The target was a PIN domain-containing protein.

Target sequence: MTYKTVFVDSDIILDMMLERDPFNKFSKMLFQEAKTKSFAIYTSALVFANLHYLIAKYFDRNIAKEQLRVLSKLITIISFDEEHVKLALSSEHVDFEDTVQYQIANKNNCDLIITRNTKHYKRFDIPVLTAEQFLRQL

Starting antibody Fv: VH: QVQLVQSGAEVKKPGASVKVSCKASGYTLTSYIMHWVRQAPGQGLEWMGYIFLKLGSIKYNEKFKGKATMTSDTSASTAYMELSSLRSDDTAVYYCARDADGEGTAGYWGQGTTVTVSS VL: DIVMTQSPSTLSASVGDRVTITCKASQSVRDFFAWYQQKPGKAPKLLISDASTLESGVPSRFSGSGSGTEFTLTISSLQPDDFATYFCQQRYDLPHTFGQGTKLEIK

Co-folded model of the target and the binder:
């Protein structure tokens, strides 16, 4: 399969930024391959807000802002609105945040979700792979 | 285990410079925030700045810009604080401190280096 | 700069007492806030991070509460080892700033 638009969650980005073993090498390769390949990396505005909070707590609010500026040049940030939230709130079987991320990816016609926790997204009708699984298909 | 061992006490004359070292062990120096904090005799704590090499962030308290310079020698696992143009009110204990695990709060402290500036 | 103001500046208490130290921030620091203990001639020791999170190895008689602009450190039953100076700190904005300290003395 050929995927052109891939949606990444917070964990994939944090693995790269914080160099979290063993996942960091695959997340780094993913962003490097996007520079030279015919696919684009997408994430949501919600993920950016979450990343600011997590990095600010882990380190500092200024470091978080600096790192998000760098990240914003590497990926496409896609919007969300009340429709995504209402759809997630009506779901009874999945984590609220995971459902919001799915709805955002789906509304923006992303081909694939990349995550560490593929089981969290198995209930959705979009392909889901780990960074390693995706890279092996290239 | 994380340990920060600082250089010994210094006595300097006004106008001189001093370079305080902070030898880190038990972790990779570049992977954590290093704070510098001073405490003048009988006074409270004053944050001077932090350096975080992995993510390229160096921040100074504006009060110490031009006075203080934070550097690191990664091969020696040692952080440095250099103070220039010393004055008597630079007399203080200078601490290095690493962030706590999983948060940016100063959780591991060196023993402190006393710098005395007198004629 | 965010000014951190502690009260009281000095507190006299006996072993077994419940003591409370307060810290006010000049603007909201949310929960980017910590408490430190310092004994004479020693480096500060982190007691509480994120306003209420007790650091590993710190006795459970210590607790922290508050958010925004007002924070409290409580020692539920004072022990001889607890006589020290206590500092609050915000790390919400640069420069990070400490309170002026509260000296806890034997009565």
């Amino acid at each position: 399969m050929t995927y052109k638009t891939v949606f990444v969650d917070s964990d994939i980005i944090l693995d790269m930024m914080l160099e979290r073993d063993p996942f960091n090498k695959f997340s780094k390769m993913l962003f490097q391959e996007a520079k030279t390949k015919s696919f684009a990396i997408y994430t949501s505005a919600l993920v950016f807000a979450n990343l600011h909070y997590l990095i600010a707590k882990y380190f500092d609010r200024n470091i978080a802002k600096e790192q998000l500026r760098v990240l914003s040049k590497l990926i496409t940030i896609i919007s969300f609105d009340e429709e995504h939230v209402k759809l997630a709130l009506s779901s009874e079987h999945v984590d609220f945040e995971d459902t919001v991320q799915y709805q955002i990816a789906n509304k923006n016609n992303c081909d694939l979700i990349i995550t560490r926790n593929t089981k969290h997204y198995k209930r959705f009708d979009i392909p889901v792979l780990t960074a390693e699984q995706f890279l092996r298909q290239l | 285990q994380v340990q920060l061992v600082q250089s010994g006490a210094e006595v300097k004359k006004p106008g001189a410079s001093v370079k305080v070292s902070c030898k880190a062990s038990g972790y990779t120096l570049t992977s954590y925030i290093m704070h510098w904090v001073r405490q003048a005799p009988g006074q409270g704590l004053e944050w001077m700045g932090y350096i975080f090499l992995k993510l390229g962030s160096i921040k100074y308290n504006e009060k110490f810009k031009g006075k203080a310079t934070m550097t690191s020698d990664t091969s020696a696992s040692t952080a440095y604080m250099e103070l220039s143009s010393l004055r008597s009110d630079d007399t203080a204990v200078y601490y290095c401190a690493r962030d706590a695990d999983g948060e940016g709060t100063a959780g591991y402290w060196g023993q402190g280096t006393t710098v005395t500036v007198s004629s | 700069d965010i000014v951190m103001t502690q009260s009281p500046s000095t507190l006299s208490a006996s072993v077994g007492d419940r003591v409370t130290i307060t810290c006010k921030a000049s603007q909201s620091v949310r929960d980017f806030f910590a408490w430190y203990q310092q004994k004479p001639g020693k480096a500060p020791k982190l007691l509480i991070s994120d306003a209420s999170t007790l650091e590993s190895g710190v006795p459970s008689r210590f607790s922290g509460s508050g958010s925004g602009t007002e924070f409290t450190l409580t020692i539920s039953s004072l022990q001889p080892d607890d006589f020290a100076t206590y500092f609050c700190q915000q790390r919400y904005d640069l420069p990070h700033t400490f309170g002026q300290g509260t000296k806890l003395e034997i009565k």

All structures and changes in binding described here were computed, not measured.

The first variant carried heavy Ile33Tyr (each chain is numbered sequentially). In CDR-H1, the isoleucine had rested against target Phe59 and Ile63. The variant was predicted to bind far more weakly than the starting design and was dropped. It could not be placed reliably on the target, perhaps because tyrosine was too large or polar for this hydrophobic patch.

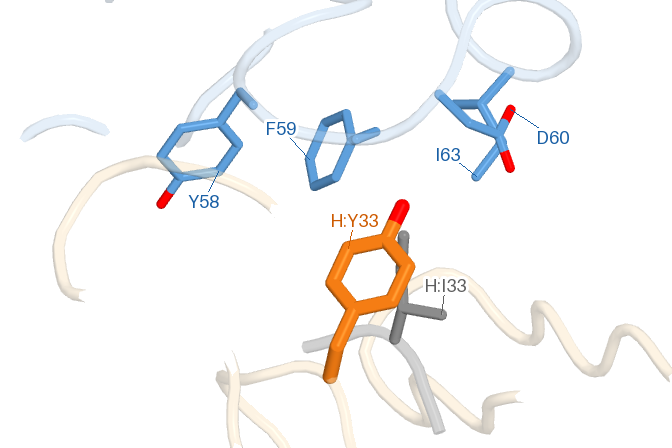
Heavy Ile33Tyr, with the old side chain in gray, the new one in orange, and target Tyr58, Phe59, Asp60 and Ile63 in blue. Each close-up shows one of several predicted models, with close polar atoms joined by dashes; the description keeps to bonds found in a majority of the models.

Heavy Phe52Leu changed a CDR-H2 residue that also lay against target Phe59 and Ile63. Tighter binding was predicted, and this became the best design so far. Leucine touched the same residues, so the contacts alone did not explain the gain, although its smaller side chain may have fitted them more comfortably.

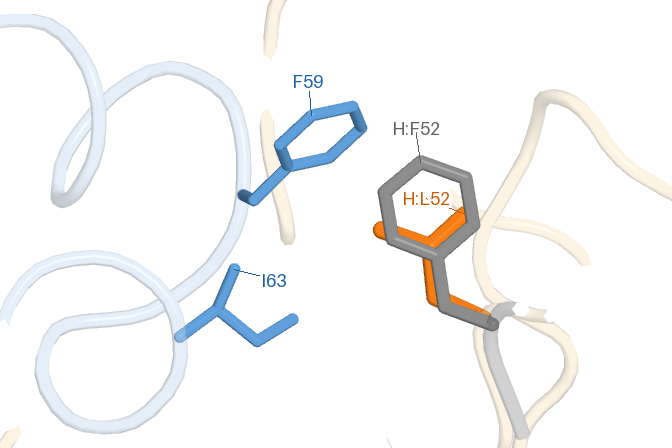
Heavy Phe52Leu beside target Phe59 and Ile63.

In CDR-H3, heavy Gly104Leu replaced a glycine whose backbone had hydrogen-bonded to that of target Lys57 and Tyr58. This variant was predicted to bind much more weakly, and glycine stayed. No dependable model of the complex emerged. Backbone pairing requires a close approach, which probably left little room for a side chain.

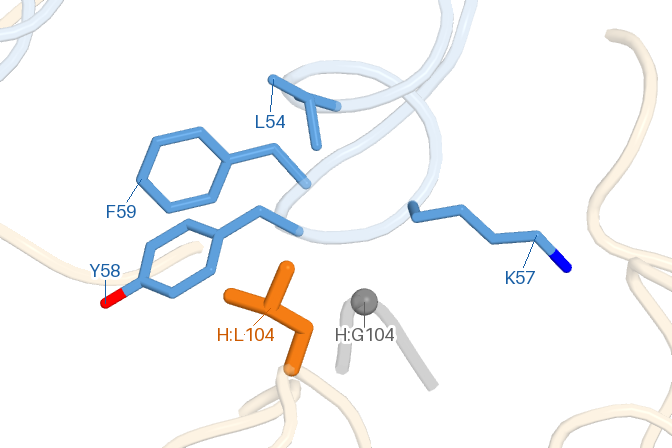
Heavy Gly104Leu superimposed on the earlier design's pose, with target Leu54, Lys57, Tyr58 and Phe59.

Light Arg91Lys altered a CDR-L3 arginine that had donated hydrogen bonds to the backbone of target Ala56, Lys57 and Phe59, close to the positive charge of Lys57. Predicted binding was essentially unchanged, and arginine was retained. Lysine only grazed those residues and target Asp60, while heavy Gly104 lost its bond to target Lys57. The arginine's hydrogen bonds thus seemed dispensable when another long, flexible cation took its place.

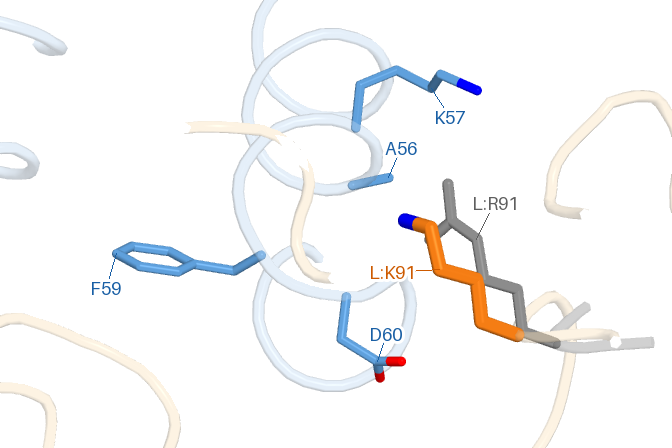
Light Arg91Lys with target Ala56, Lys57, Phe59 and Asp60.

Light Asp31Ser, in CDR-L1, replaced a salt-bridge partner of target Lys57. The variant was predicted to bind about as tightly as the best design so far and was not adopted. Serine made no lasting contact, and light Arg91 no longer lay near the charge of target Lys57. Reduced repulsion may have offset the lost attraction, or the remaining salt bridge from light Asp50 may have sufficed.

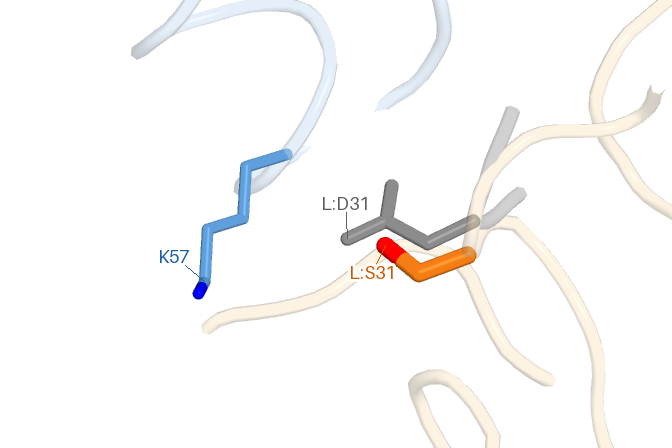
Light Asp31Ser and target Lys57.

Heavy Ser57Ala removed the hydroxyl of a CDR-H2 serine that had touched target Ile63 and hydrogen-bonded to Glu66. This made little difference to predicted binding, so serine remained. Alanine preserved the contact with Ile63 but could not form the hydrogen bond. That bond was probably worth little, as often happens when water can satisfy the same groups.

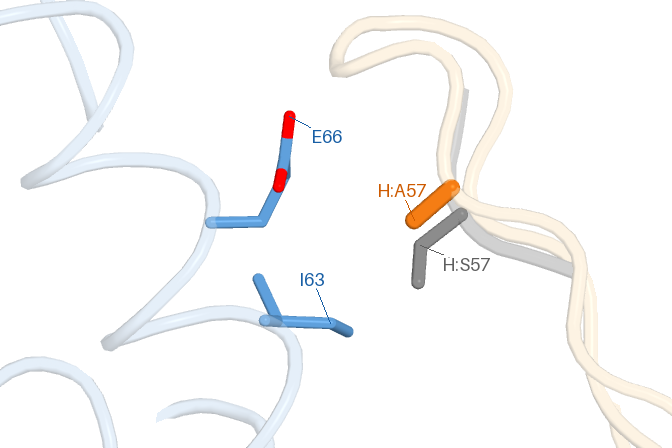
Heavy Ser57Ala beside target Ile63 and Glu66.

The next variant combined heavy Gly102Phe in CDR-H3 with light Tyr92Gly in CDR-L3. The glycine had only brushed target Lys57 and Tyr58, whereas the tyrosine had lain against target Arg61 and hydrogen-bonded to it through its own backbone. Far weaker binding was predicted, and both mutations were discarded. The binding geometry was uncertain. Crowding by the new ring, loss of the tyrosine's packing or altered loop flexibility could each have contributed, but neither mutation was tested alone.

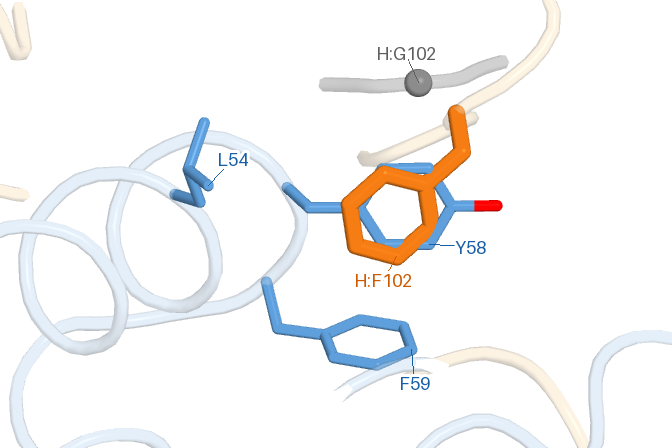
Heavy Gly102Phe superimposed on the earlier design's pose, with target Leu54, Tyr58 and Phe59.

Heavy Leu52Tyr and heavy Leu55Ile were made together in CDR-H2. Leu52 had contacted target Phe59 and Ile63, and Leu55 had contacted target Phe59 and Gln67. Predicted binding stayed about level, and the pair was not carried forward. Tyr52 kept the same partners, but Ile55 reached only Gln67. Packing was also lost between heavy Lys54 and target Glu19, and between heavy Ser57 and target Ile63. Meanwhile, light Arg30 settled against target Tyr53 and away from the positive charge of Arg61. These gains and losses may have cancelled.

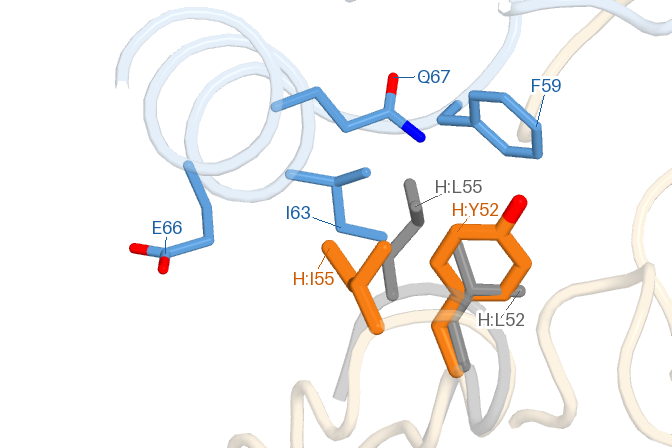
Heavy Leu52Tyr and Leu55Ile, with the earlier binder overlaid on the new pose, beside target Phe59, Ile63, Glu66 and Gln67.

Light Arg91His returned to the arginine that bonded to the backbone of target Ala56, Lys57 and Phe59. The variant was predicted to bind far more weakly and was set aside. Histidine made only marginal contact with target Asp60. Heavy Gly104 lost its bond to target Tyr58, although heavy Lys54 gained one to the backbone of target Leu18. Since lysine had been tolerated without the arginine's hydrogen bonds, the likelier cause was the shape of the ring or the loss of positive charge.

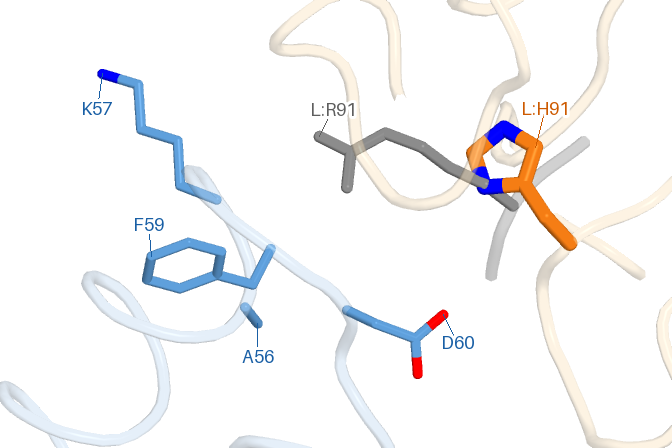
Light Arg91His with target Ala56, Lys57, Phe59 and Asp60.

Heavy Glu103Lys in CDR-H3 was paired with light Phe33Leu in CDR-L1. The glutamate had scarcely reached target Lys57 and Tyr58, and the phenylalanine had made no consistent target contact. With both mutations the antibody was predicted to bind more tightly, and it became the best design so far. Heavy Lys103 formed a backbone-to-backbone hydrogen bond with target Tyr58, while heavy Gly104 lost its bond to target Lys57. Because the new bond did not involve the lysine side chain, a shift in the loop was a plausible explanation, but neither mutation could be credited separately.

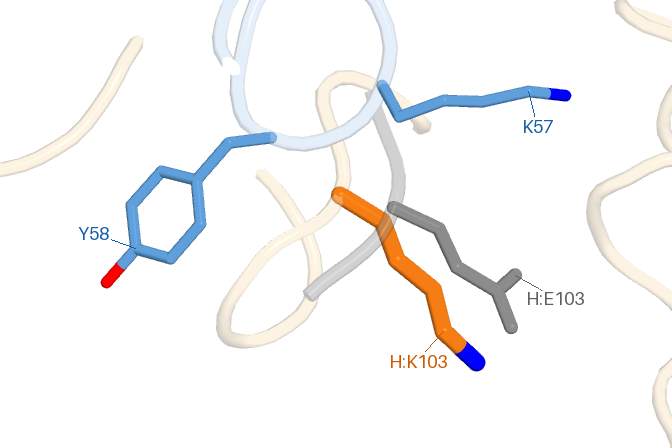
Heavy Glu103Lys beside target Lys57 and Tyr58.

Light Arg91Tyr again replaced the hydrogen-bond donor to the backbone of target Ala56, Lys57 and Phe59. The prediction was for much weaker binding, and arginine was kept. Like histidine, tyrosine merely skimmed target Asp60, and this time heavy Lys103 lost its bond to target Tyr58. Both rings appeared to disturb the seating of CDR-H3 against Tyr58, which lysine had preserved.

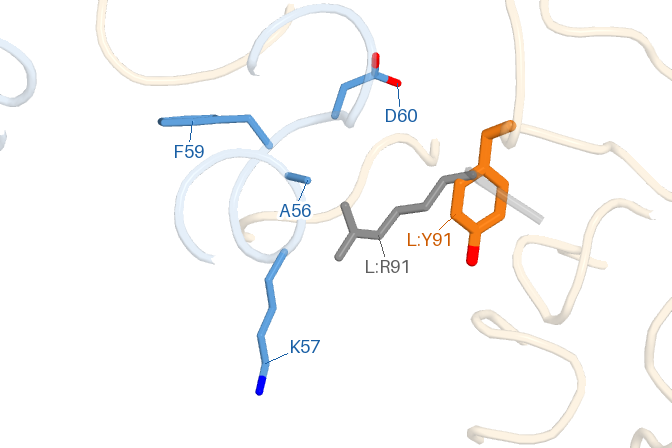
Light Arg91Tyr with target Ala56, Lys57, Phe59 and Asp60.

Heavy Gly104Val added a branched side chain where the glycine still paired with the backbone of target Tyr58. Predicted to bind far more weakly, the variant was rejected. Valine packed against target Phe59, but neither it nor heavy Lys103 bonded to Tyr58, and light Arg91 lost its bonds to target Ala56 and Lys57. As with leucine, the added bulk probably held the loop away from the target backbone, at a cost that a new hydrophobic contact could not repay.

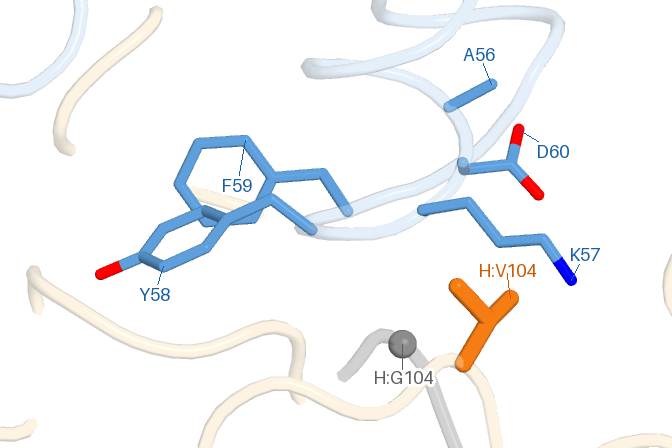
Heavy Gly104Val with target Ala56, Lys57, Tyr58, Phe59 and Asp60.

Heavy Ile33Tyr was then repeated on the best design so far, in which the isoleucine still met target Phe59 and Ile63. Binding was again predicted to be far weaker, and isoleucine stayed. Once more no trustworthy pose was found, suggesting that the intervening mutations had not made room for tyrosine.

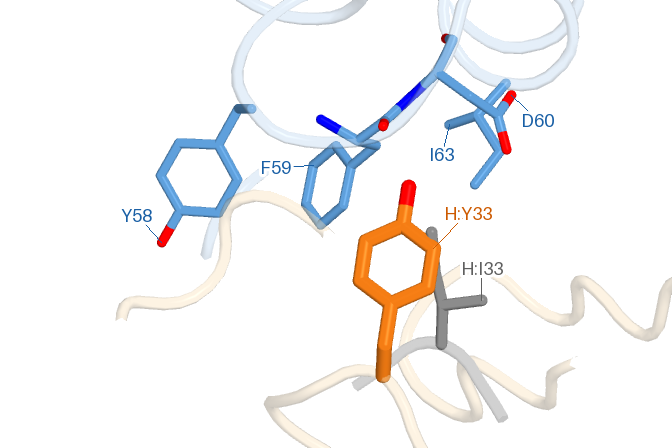
Heavy Ile33Tyr beside target Tyr58, Phe59, Asp60 and Ile63.

Heavy Leu55Phe enlarged a CDR-H2 residue that had touched target Phe59 and Gln67 and bonded to the latter through its own backbone. The variant was predicted to bind more tightly and was kept. Phenylalanine lacked that hydrogen bond but maintained the packing and extended it to target Ile63. Neighbouring heavy Lys54 shifted its packing from target Glu19 to Phe59 and gained a hydrogen bond to the backbone of target Met17. Fuller coverage of the hydrophobic patch was the likely benefit.

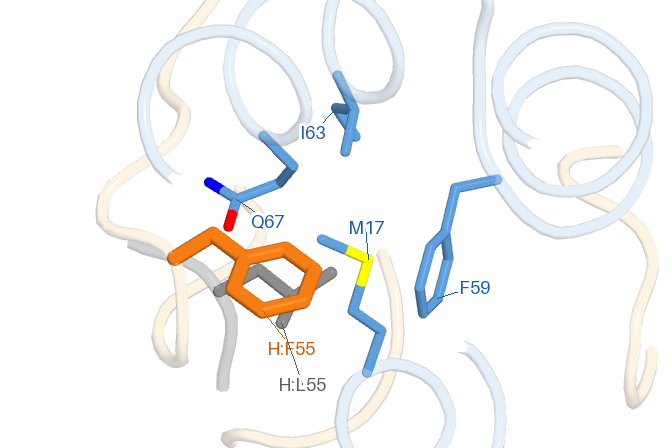
Heavy Leu55Phe with target Met17, Phe59, Ile63 and Gln67.

The best design overall carried heavy Phe52Leu, Leu55Phe and Glu103Lys together with light Phe33Leu. It was predicted to bind far more tightly than the starting antibody, with a confidently modelled interface.

Final sequence: VH: QVQLVQSGAEVKKPGASVKVSCKASGYTLTSYIMHWVRQAPGQGLEWMGYILLKFGSIKYNEKFKGKATMTSDTSASTAYMELSSLRSDDTAVYYCARDADGKGTAGYWGQGTTVTVSS VL: DIVMTQSPSTLSASVGDRVTITCKASQSVRDFLAWYQQKPGKAPKLLISDASTLESGVPSRFSGSGSGTEFTLTISSLQPDDFATYFCQQRYDLPHTFGQGTKLEIK

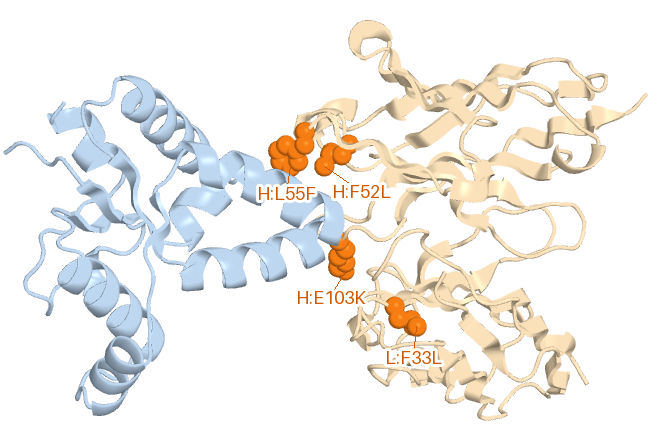
The final complex, with the target in pale blue, the antibody in pale orange and the mutated side chains as orange spheres.

The predictions favored a binder that covered target Phe59 and Ile63 with well-fitted hydrophobic side chains: isoleucine at heavy 33, leucine at heavy 52 and phenylalanine at heavy 55. They also favored close backbone pairing between CDR-H3 and target Tyr58, with glycine at heavy 104 and the combination of heavy Lys103 and light Leu33. Light 91 suited a long, flexible cation, either arginine or lysine.

Around this core, heavy Tyr50 and light His96 hydrogen-bonded to target Asp60, and complementary charges met target Glu19, Lys57, Arg61 and Glu66. Most of these contacts went untested, though the salt bridge from light Asp31 and the hydroxyl of heavy Ser57 each appeared expendable. The changes the predictions disfavored were tyrosine at heavy 33, bulk at heavy 104, a ring at light 91, and phenylalanine at heavy 102 combined with glycine at light 92.